Student: The target is a DUF3310 domain-containing protein from Campylobacter.

Target sequence: MSIDYINKPPHYQAFGFESIKMVNIIVKEITWNGCVAAYVFNAIKYCIRAKYKNNFNQDKEKALFYIKAIIKEYEKNKNKSIKNTYKFEDIIKIENYLQRIAEKDKKLSKILKEIINENFLLAQQLIKKY

Starting nanobody, numbered sequentially along the chain: QVQLVETGGGSVQAGDSLTLSCAASERGAFNNASGWYRQVPGKEREPVAALSVFLGRENYADSVEGRFTISRDNAKNTMYLRMSSLKPEDTAVYYCAAFVDVSYDSVRTYWGQGTQVTVSS

Tutor: All structures and effects on binding here come from prediction, so they are presumably reasonable guesses, but none is measured.

Student: What happens in the first round, when the binder's alanine 33 goes to glycine?

Tutor: The predicted effect is negative. Ala33, in CDR1, only grazes the target's Ile92 and Glu95, and with glycine the complex cannot be placed reliably. So small a contact hardly explains that, though glycine may also loosen the loop. The starting design remains the baseline.

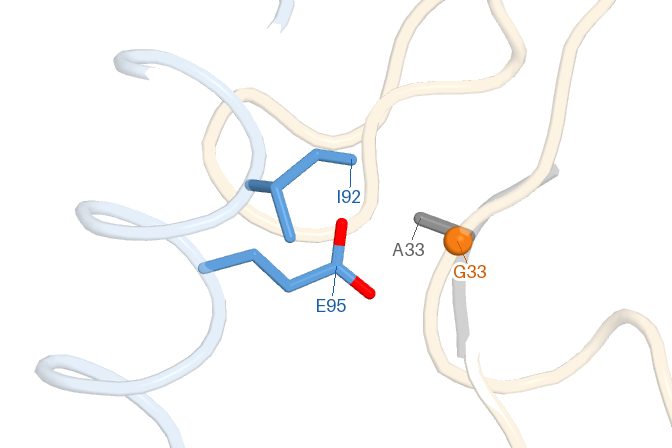
Alanine 33 to glycine, overlaid on the earlier pose near the target's Ile92 and Glu95, with the old side chain gray, the new orange and the target blue. These views use one predicted model apiece and draw its polar contacts as dashes; a bond that most other predictions lack is treated as absent in the text.

Student: And serine 52 to asparagine, in CDR2?

Tutor: That variant is predicted to bind worse, and is dropped. Ser52 hydrogen bonds to the target's Glu95, while the asparagine version finds no dependable binding arrangement. A larger polar group may be hard to accommodate here.

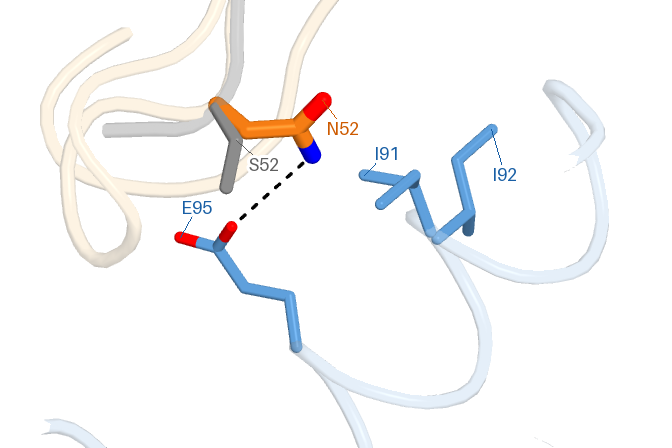
Serine 52 to asparagine, with the target's Ile91, Ile92 and Glu95.

Student: How about tyrosine 104 to serine, in CDR3?

Tutor: It is predicted to be damaging. Tyr104 lies against the target's Gly16, Phe17, Tyr97 and Arg100, and its backbone hydrogen bonds to Asn96. With serine the pose becomes uncertain, probably because a small side chain cannot cover that surface. Tyrosine stays.

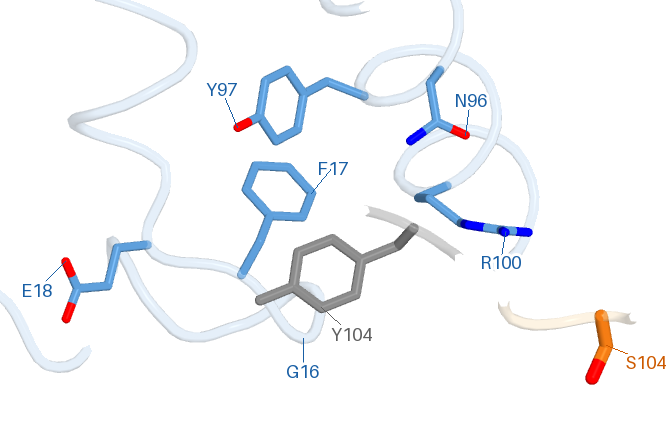
Tyrosine 104 to serine, overlaid on the earlier pose with the target's Phe17, Asn96, Tyr97 and Arg100.

Student: What does asparagine 59 to lysine do?

Tutor: The predicted effect is positive, and this becomes the baseline. Asn59, in CDR2, rests on the target's Phe88 and Ile91. Lysine keeps those contacts, adds one with Tyr86 and hydrogen bonds to the backbone of Asn84 and Tyr86. Its length plausibly brings its amino group within reach of that target loop. The binder's Leu55 also gains a backbone hydrogen bond to the target's Glu95.

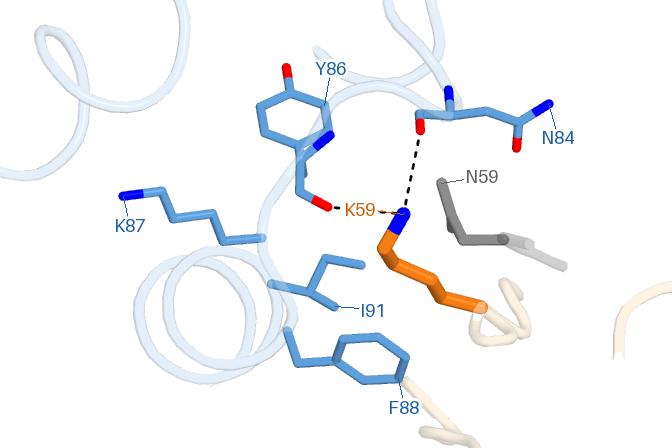
Asparagine 59 to lysine, with the target's Asn84, Tyr86, Phe88 and Ile91.

Student: And phenylalanine 99 to tyrosine, in CDR3?

Tutor: It is predicted to be tolerated, with no real gain, so the baseline stands. Either ring sits against the target's Ile92, and the added hydroxyl finds no partner on the target. A new contact between the binder's Val107 and the target's Lys93 makes no evident difference.

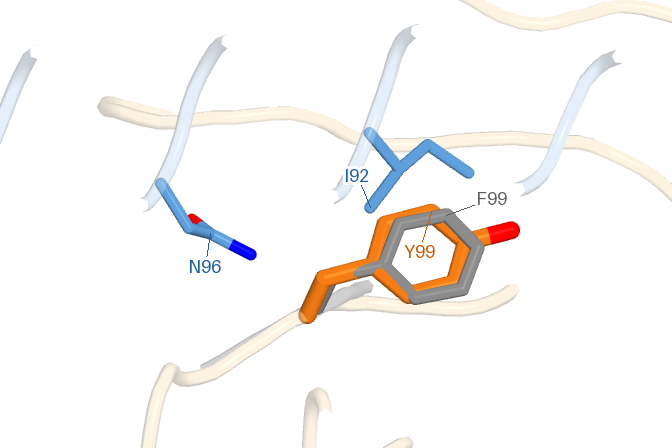
Phenylalanine 99 to tyrosine, with the target's Ile92 and Asn96.

Student: What if phenylalanine 54 to tryptophan, leucine 55 to arginine and phenylalanine 99 to threonine come together?

Tutor: The combination is predicted to bind far worse, and is discarded. In CDR2, Phe54 lies across the target's Glu95, Leu98, Gln99, Ala102 and Lys113, while Leu55 meets Ile94, Leu98 and Ile116. Phe99 covers the target's Ile92. No credible complex emerges afterward. Extra bulk, a charge among hydrophobic residues or the lost ring could each contribute, but this round cannot separate them.

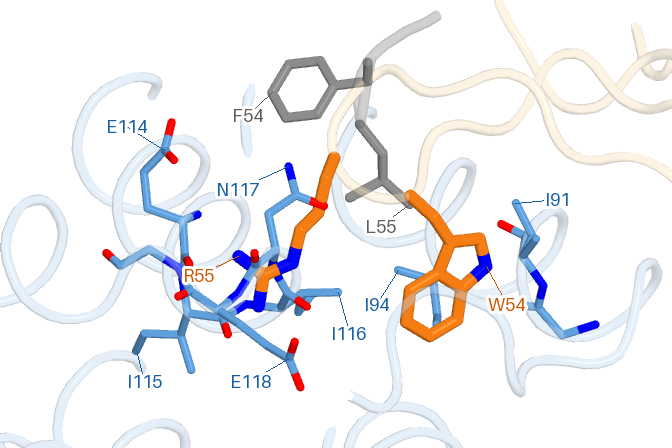
Phenylalanine 54 to tryptophan and leucine 55 to arginine, overlaid on the earlier pose near the target's Ile91, Ile94, Ile116 and Asn117.

Student: How does leucine 55 to proline fare?

Tutor: The predicted effect is strongly negative, so leucine stays. Besides its hydrophobic contacts, Leu55 uses its backbone to hydrogen bond with the target's Glu95 and Asn117. Proline has no backbone NH to donate, constrains the loop and reaches less far, any of which might explain why the variant has no settled pose.

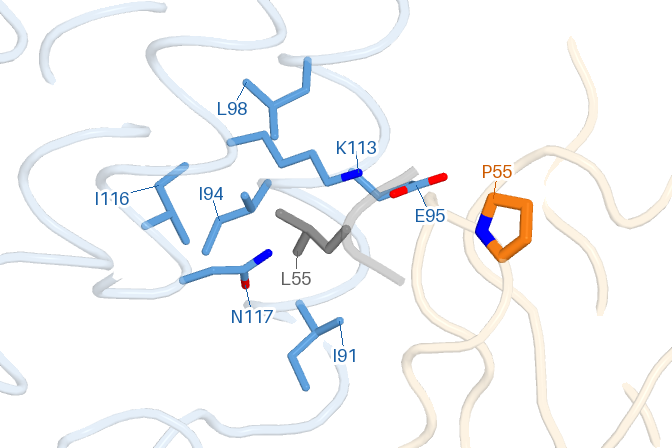
Leucine 55 to proline, overlaid on the earlier pose with the target's Ile94, Glu95, Leu98, Ile116 and Asn117.

Student: And phenylalanine 99 to leucine?

Tutor: That is predicted to be very damaging and is not kept. The ring's contact with the target's Ile92 gives way to an unresolved interface. Since tyrosine is tolerated on this baseline, hydrophobicity alone seems insufficient. A flat aromatic ring may fit better, or help support CDR3.

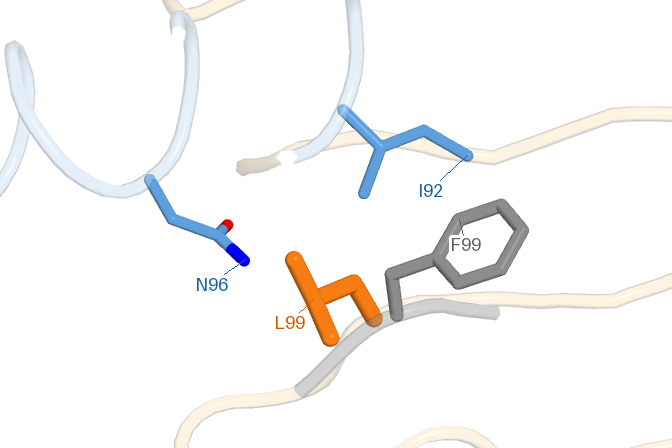
Phenylalanine 99 to leucine, overlaid on the earlier pose with the target's Ile92 and Asn96.

Student: What about asparagine 32 to aspartate, in CDR1?

Tutor: Predicted binding is far worse, and the baseline holds. Asn32 only brushes the target's Glu95, Asn96 and Gln99, yet aspartate leaves the binder without a trustworthy placement. The shapes are similar, so the likely cause is a negative charge near Glu95 or the loss of a hydrogen bond donor.

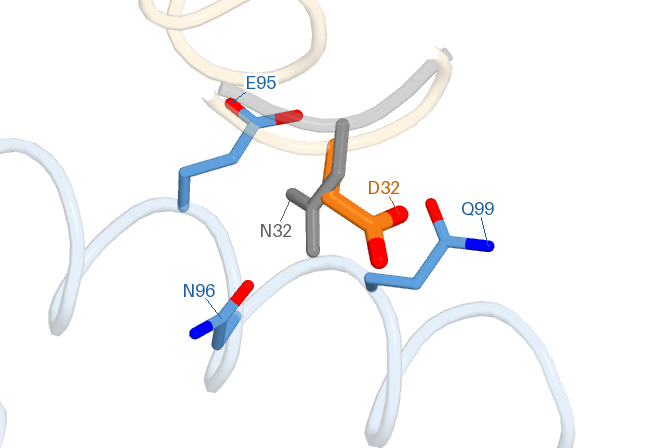
Asparagine 32 to aspartate, with the target's Glu95, Asn96 and Gln99.

Student: What comes of tyrosine 104 to tryptophan?

Tutor: It is predicted to be advantageous, giving a new baseline. In the outgoing baseline, Tyr104 rests only on the target's Arg100. Tryptophan spreads over Phe15, Glu18, Tyr97, Arg100 and Ile101, and its backbone hydrogen bonds to Asn96. Together with the serine result, this suggests that the site rewards a broad aromatic surface.

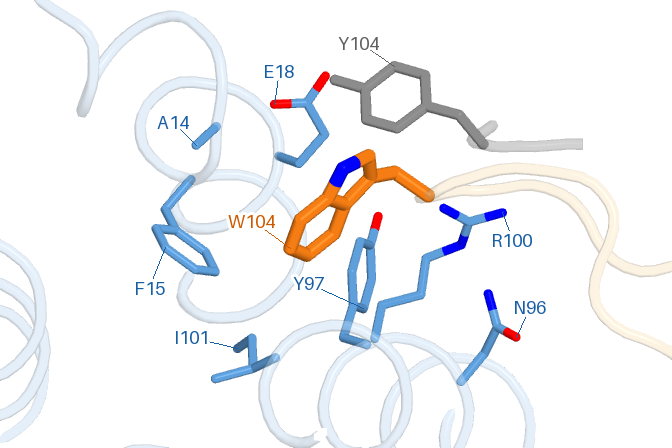
Tyrosine 104 to tryptophan, with the old binder overlaid on the new pose beside the target's Phe15, Glu18, Tyr97, Arg100 and Ile101.

Student: And phenylalanine 99 to lysine?

Tutor: The predicted effect is heavily negative, so phenylalanine remains. A flexible, charged chain replaces the ring against the target's Ile92, and no convincing pose results. That fits an apparent need for an aromatic side chain here.

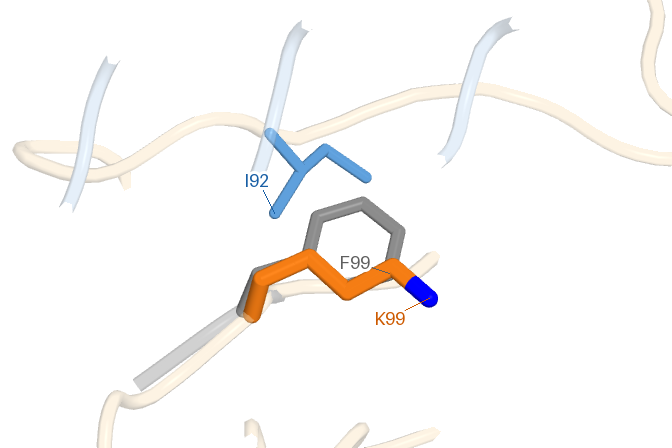
Phenylalanine 99 to lysine, with the target's Ile92.

Student: How does phenylalanine 99 to tyrosine do on this baseline?

Tutor: Here it is predicted to bind worse, and is set aside. Tyrosine still touches the target's Ile92, so the local contact does not explain it. Elsewhere, the binder's Asn31, Ser52 and Lys59 lose contacts with the target's Gln99, Glu95 and Lys87, respectively, although the binder's Phe54 gains one with Glu95. The hydroxyl may shift the whole fit a little.

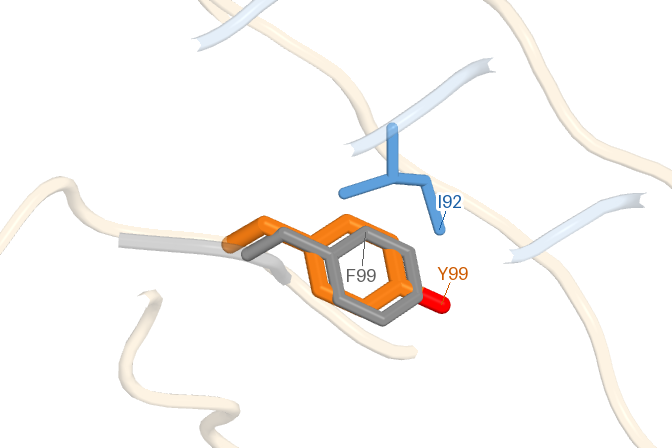
Phenylalanine 99 to tyrosine, with the target's Ile92.

Student: What about serine 52 to leucine?

Tutor: It is predicted to be highly advantageous and becomes the baseline. By now Ser52 simply rests against the target's Glu95. Leucine keeps that contact and reaches Ile91 and Ile92. The binder's Leu55 also settles against the target's Ile91, and the binder's Asn32 hydrogen bonds to Gln99, while Phe54 gives up some peripheral contacts. Those isoleucines apparently welcome nonpolar bulk, which would also explain why the similarly sized but polar asparagine fares poorly.

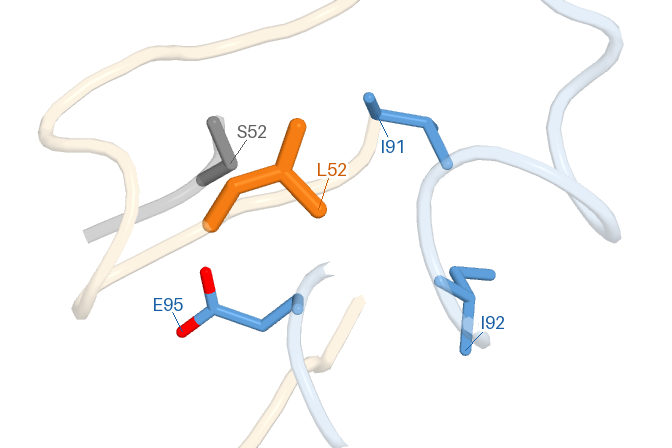
Serine 52 to leucine, with the target's Ile91, Ile92 and Glu95.

Student: And glycine 56 to glutamate, aspartate 101 to serine and valine 107 to isoleucine, all at once?

Tutor: Together their predicted effect is positive, and all three enter the baseline. In CDR2, Gly56 has no consistent contact, whereas glutamate forms a salt bridge with the target's Lys113. In CDR3, Asp101 touches the target's Asn96 and pairs with Arg100; serine trades that salt bridge for hydrogen bonds to both. Val107 just skims the target's Lys93 and Asn96, while the larger isoleucine lies against these and Ile92. Each change looks chemically sensible, but none can be credited individually.

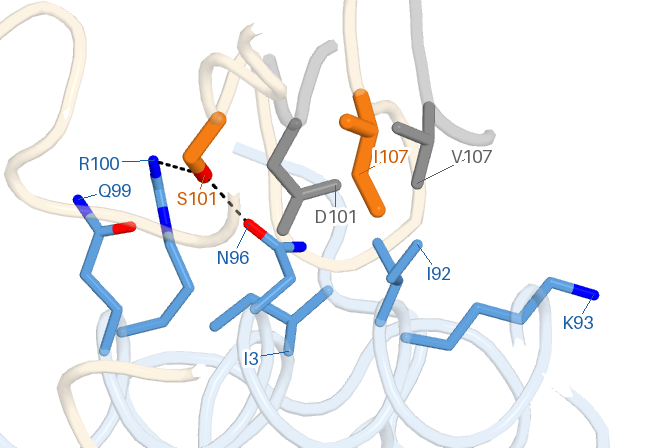
Aspartate 101 to serine and valine 107 to isoleucine, with the target's Ile92, Lys93, Asn96 and Arg100.

Student: What does leucine 52 to lysine do?

Tutor: The variant is predicted to bind much worse, so leucine stays. Leu52 contacts the target's Ile91 and Glu95. Lysine keeps only Ile91 and forms no salt bridge with Glu95, and the binder's Leu55 loses its side-on contacts with both. Some new contacts appear elsewhere in CDR2, but the charge probably disrupts a snug hydrophobic cluster.

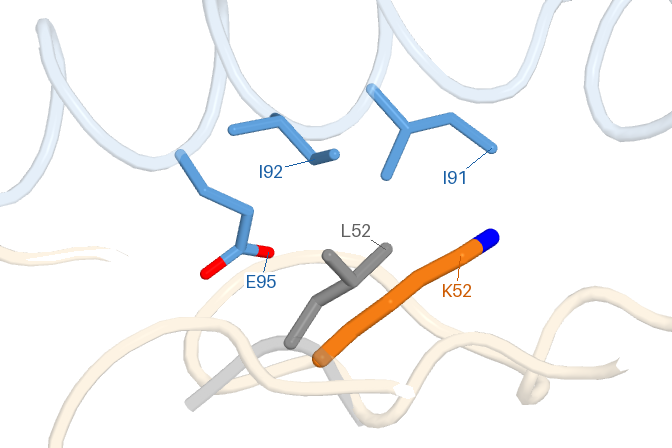
Leucine 52 to lysine, with the target's Ile91, Ile92 and Glu95.

Student: And alanine 33 to histidine?

Tutor: The predicted effect is neutral, leaving the baseline unchanged. Ala33 now sits against the target's Ile92 and Glu95, while histidine meets Glu95 and Asn96, exchanging one contact for another. Given the glycine result, this position may need some side chain without benefiting from a larger one.

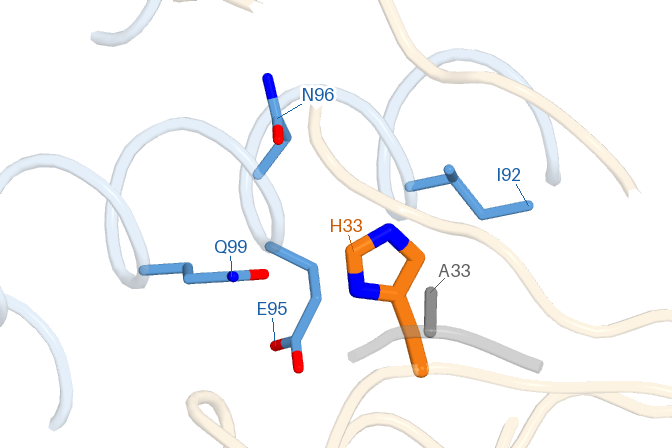
Alanine 33 to histidine, with the target's Ile92, Glu95 and Asn96.

Student: What if lysine 59 goes back to asparagine?

Tutor: That is predicted to be tolerated, though with no gain, so lysine is retained. Lys59 hydrogen bonds to the backbone of the target's Tyr86 and touches Phe88. Asparagine loses the bond but contacts Phe88 and Ile91. Lysine's earlier advantage therefore seems to depend on context, perhaps mattering less once the rest of the interface fits more closely.

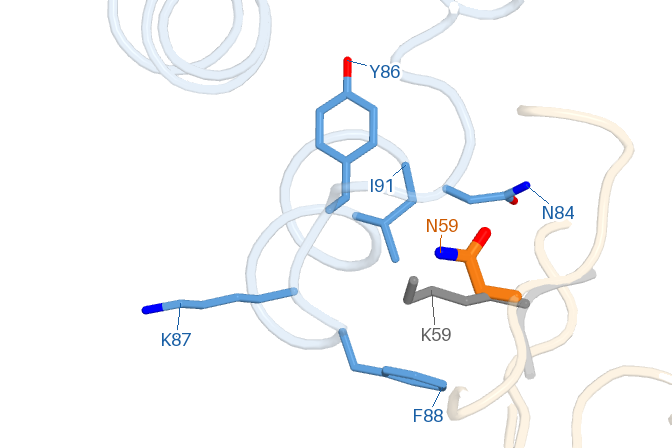
Lysine 59 to asparagine, with the target's Tyr86, Phe88 and Ile91.

Student: And isoleucine 107 to leucine?

Tutor: Predicted binding is about the same, and isoleucine stays. Leucine keeps the contacts with the target's Ile92 and Asn96 but not Lys93. The binder's Leu52 gains a contact with the target's Ile92, while the binder's Asp105 loses touch with the target's Lys21 and Tyr97. Either branched hydrophobic shape appears to serve.

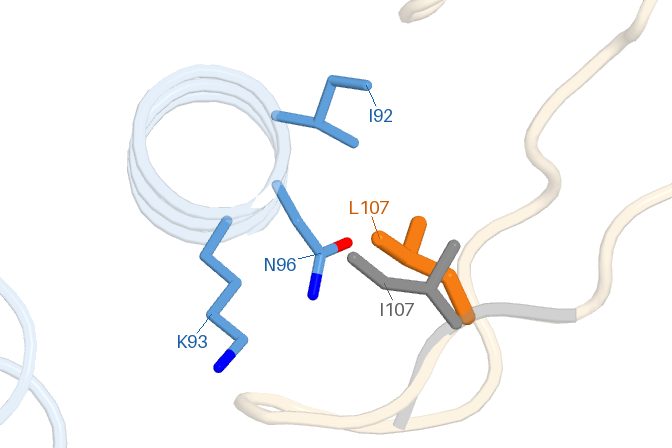
Isoleucine 107 to leucine, with the target's Ile92, Lys93 and Asn96.

Student: Which design comes out best overall?

Tutor: The baseline from round 14, which is predicted to bind far better than the start, with a confidently modelled interface. It carries Leu52, Glu56, Lys59, Ser101, Trp104 and Ile107.

Final sequence: QVQLVETGGGSVQAGDSLTLSCAASERGAFNNASGWYRQVPGKEREPVAALLVFLEREKYADSVEGRFTISRDNAKNTMYLRMSSLKPEDTAVYYCAAFVSVSWDSIRTYWGQGTQVTVSS

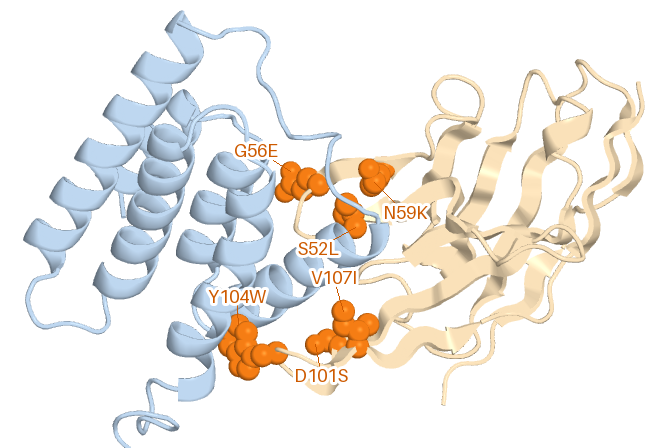
The whole final complex, with the target pale blue, the binder pale orange and the side chains that differ from the start as orange spheres.

Student: So what does this target want from a binder?

Tutor: The predictions favor hydrophobic cover along the target's helix from Phe88 to Ala102. On the binder, that means leucine at 52 against Ile91, Phe54 and Leu55 over Leu98, and a phenylalanine ring at 99 on Ile92. The backbone of binder residues 53 to 55 should stay free to hydrogen bond with the target's Glu95. At binder position 104 they favor a large aromatic, with tryptophan spanning the target's Phe15, Tyr97, Arg100 and Ile101.

Around that core, they favor a neutral amide at binder position 32 and, as a group, Glu56 facing the target's Lys113, Ser101 bonding to its Asn96 and Arg100, and Ile107. Binder positions 33, 59 and 107 allow some variety. They disfavor asparagine or lysine at 52, proline at 55, leucine or lysine at 99, aspartate at 32, glycine at 33 and a small side chain at 104.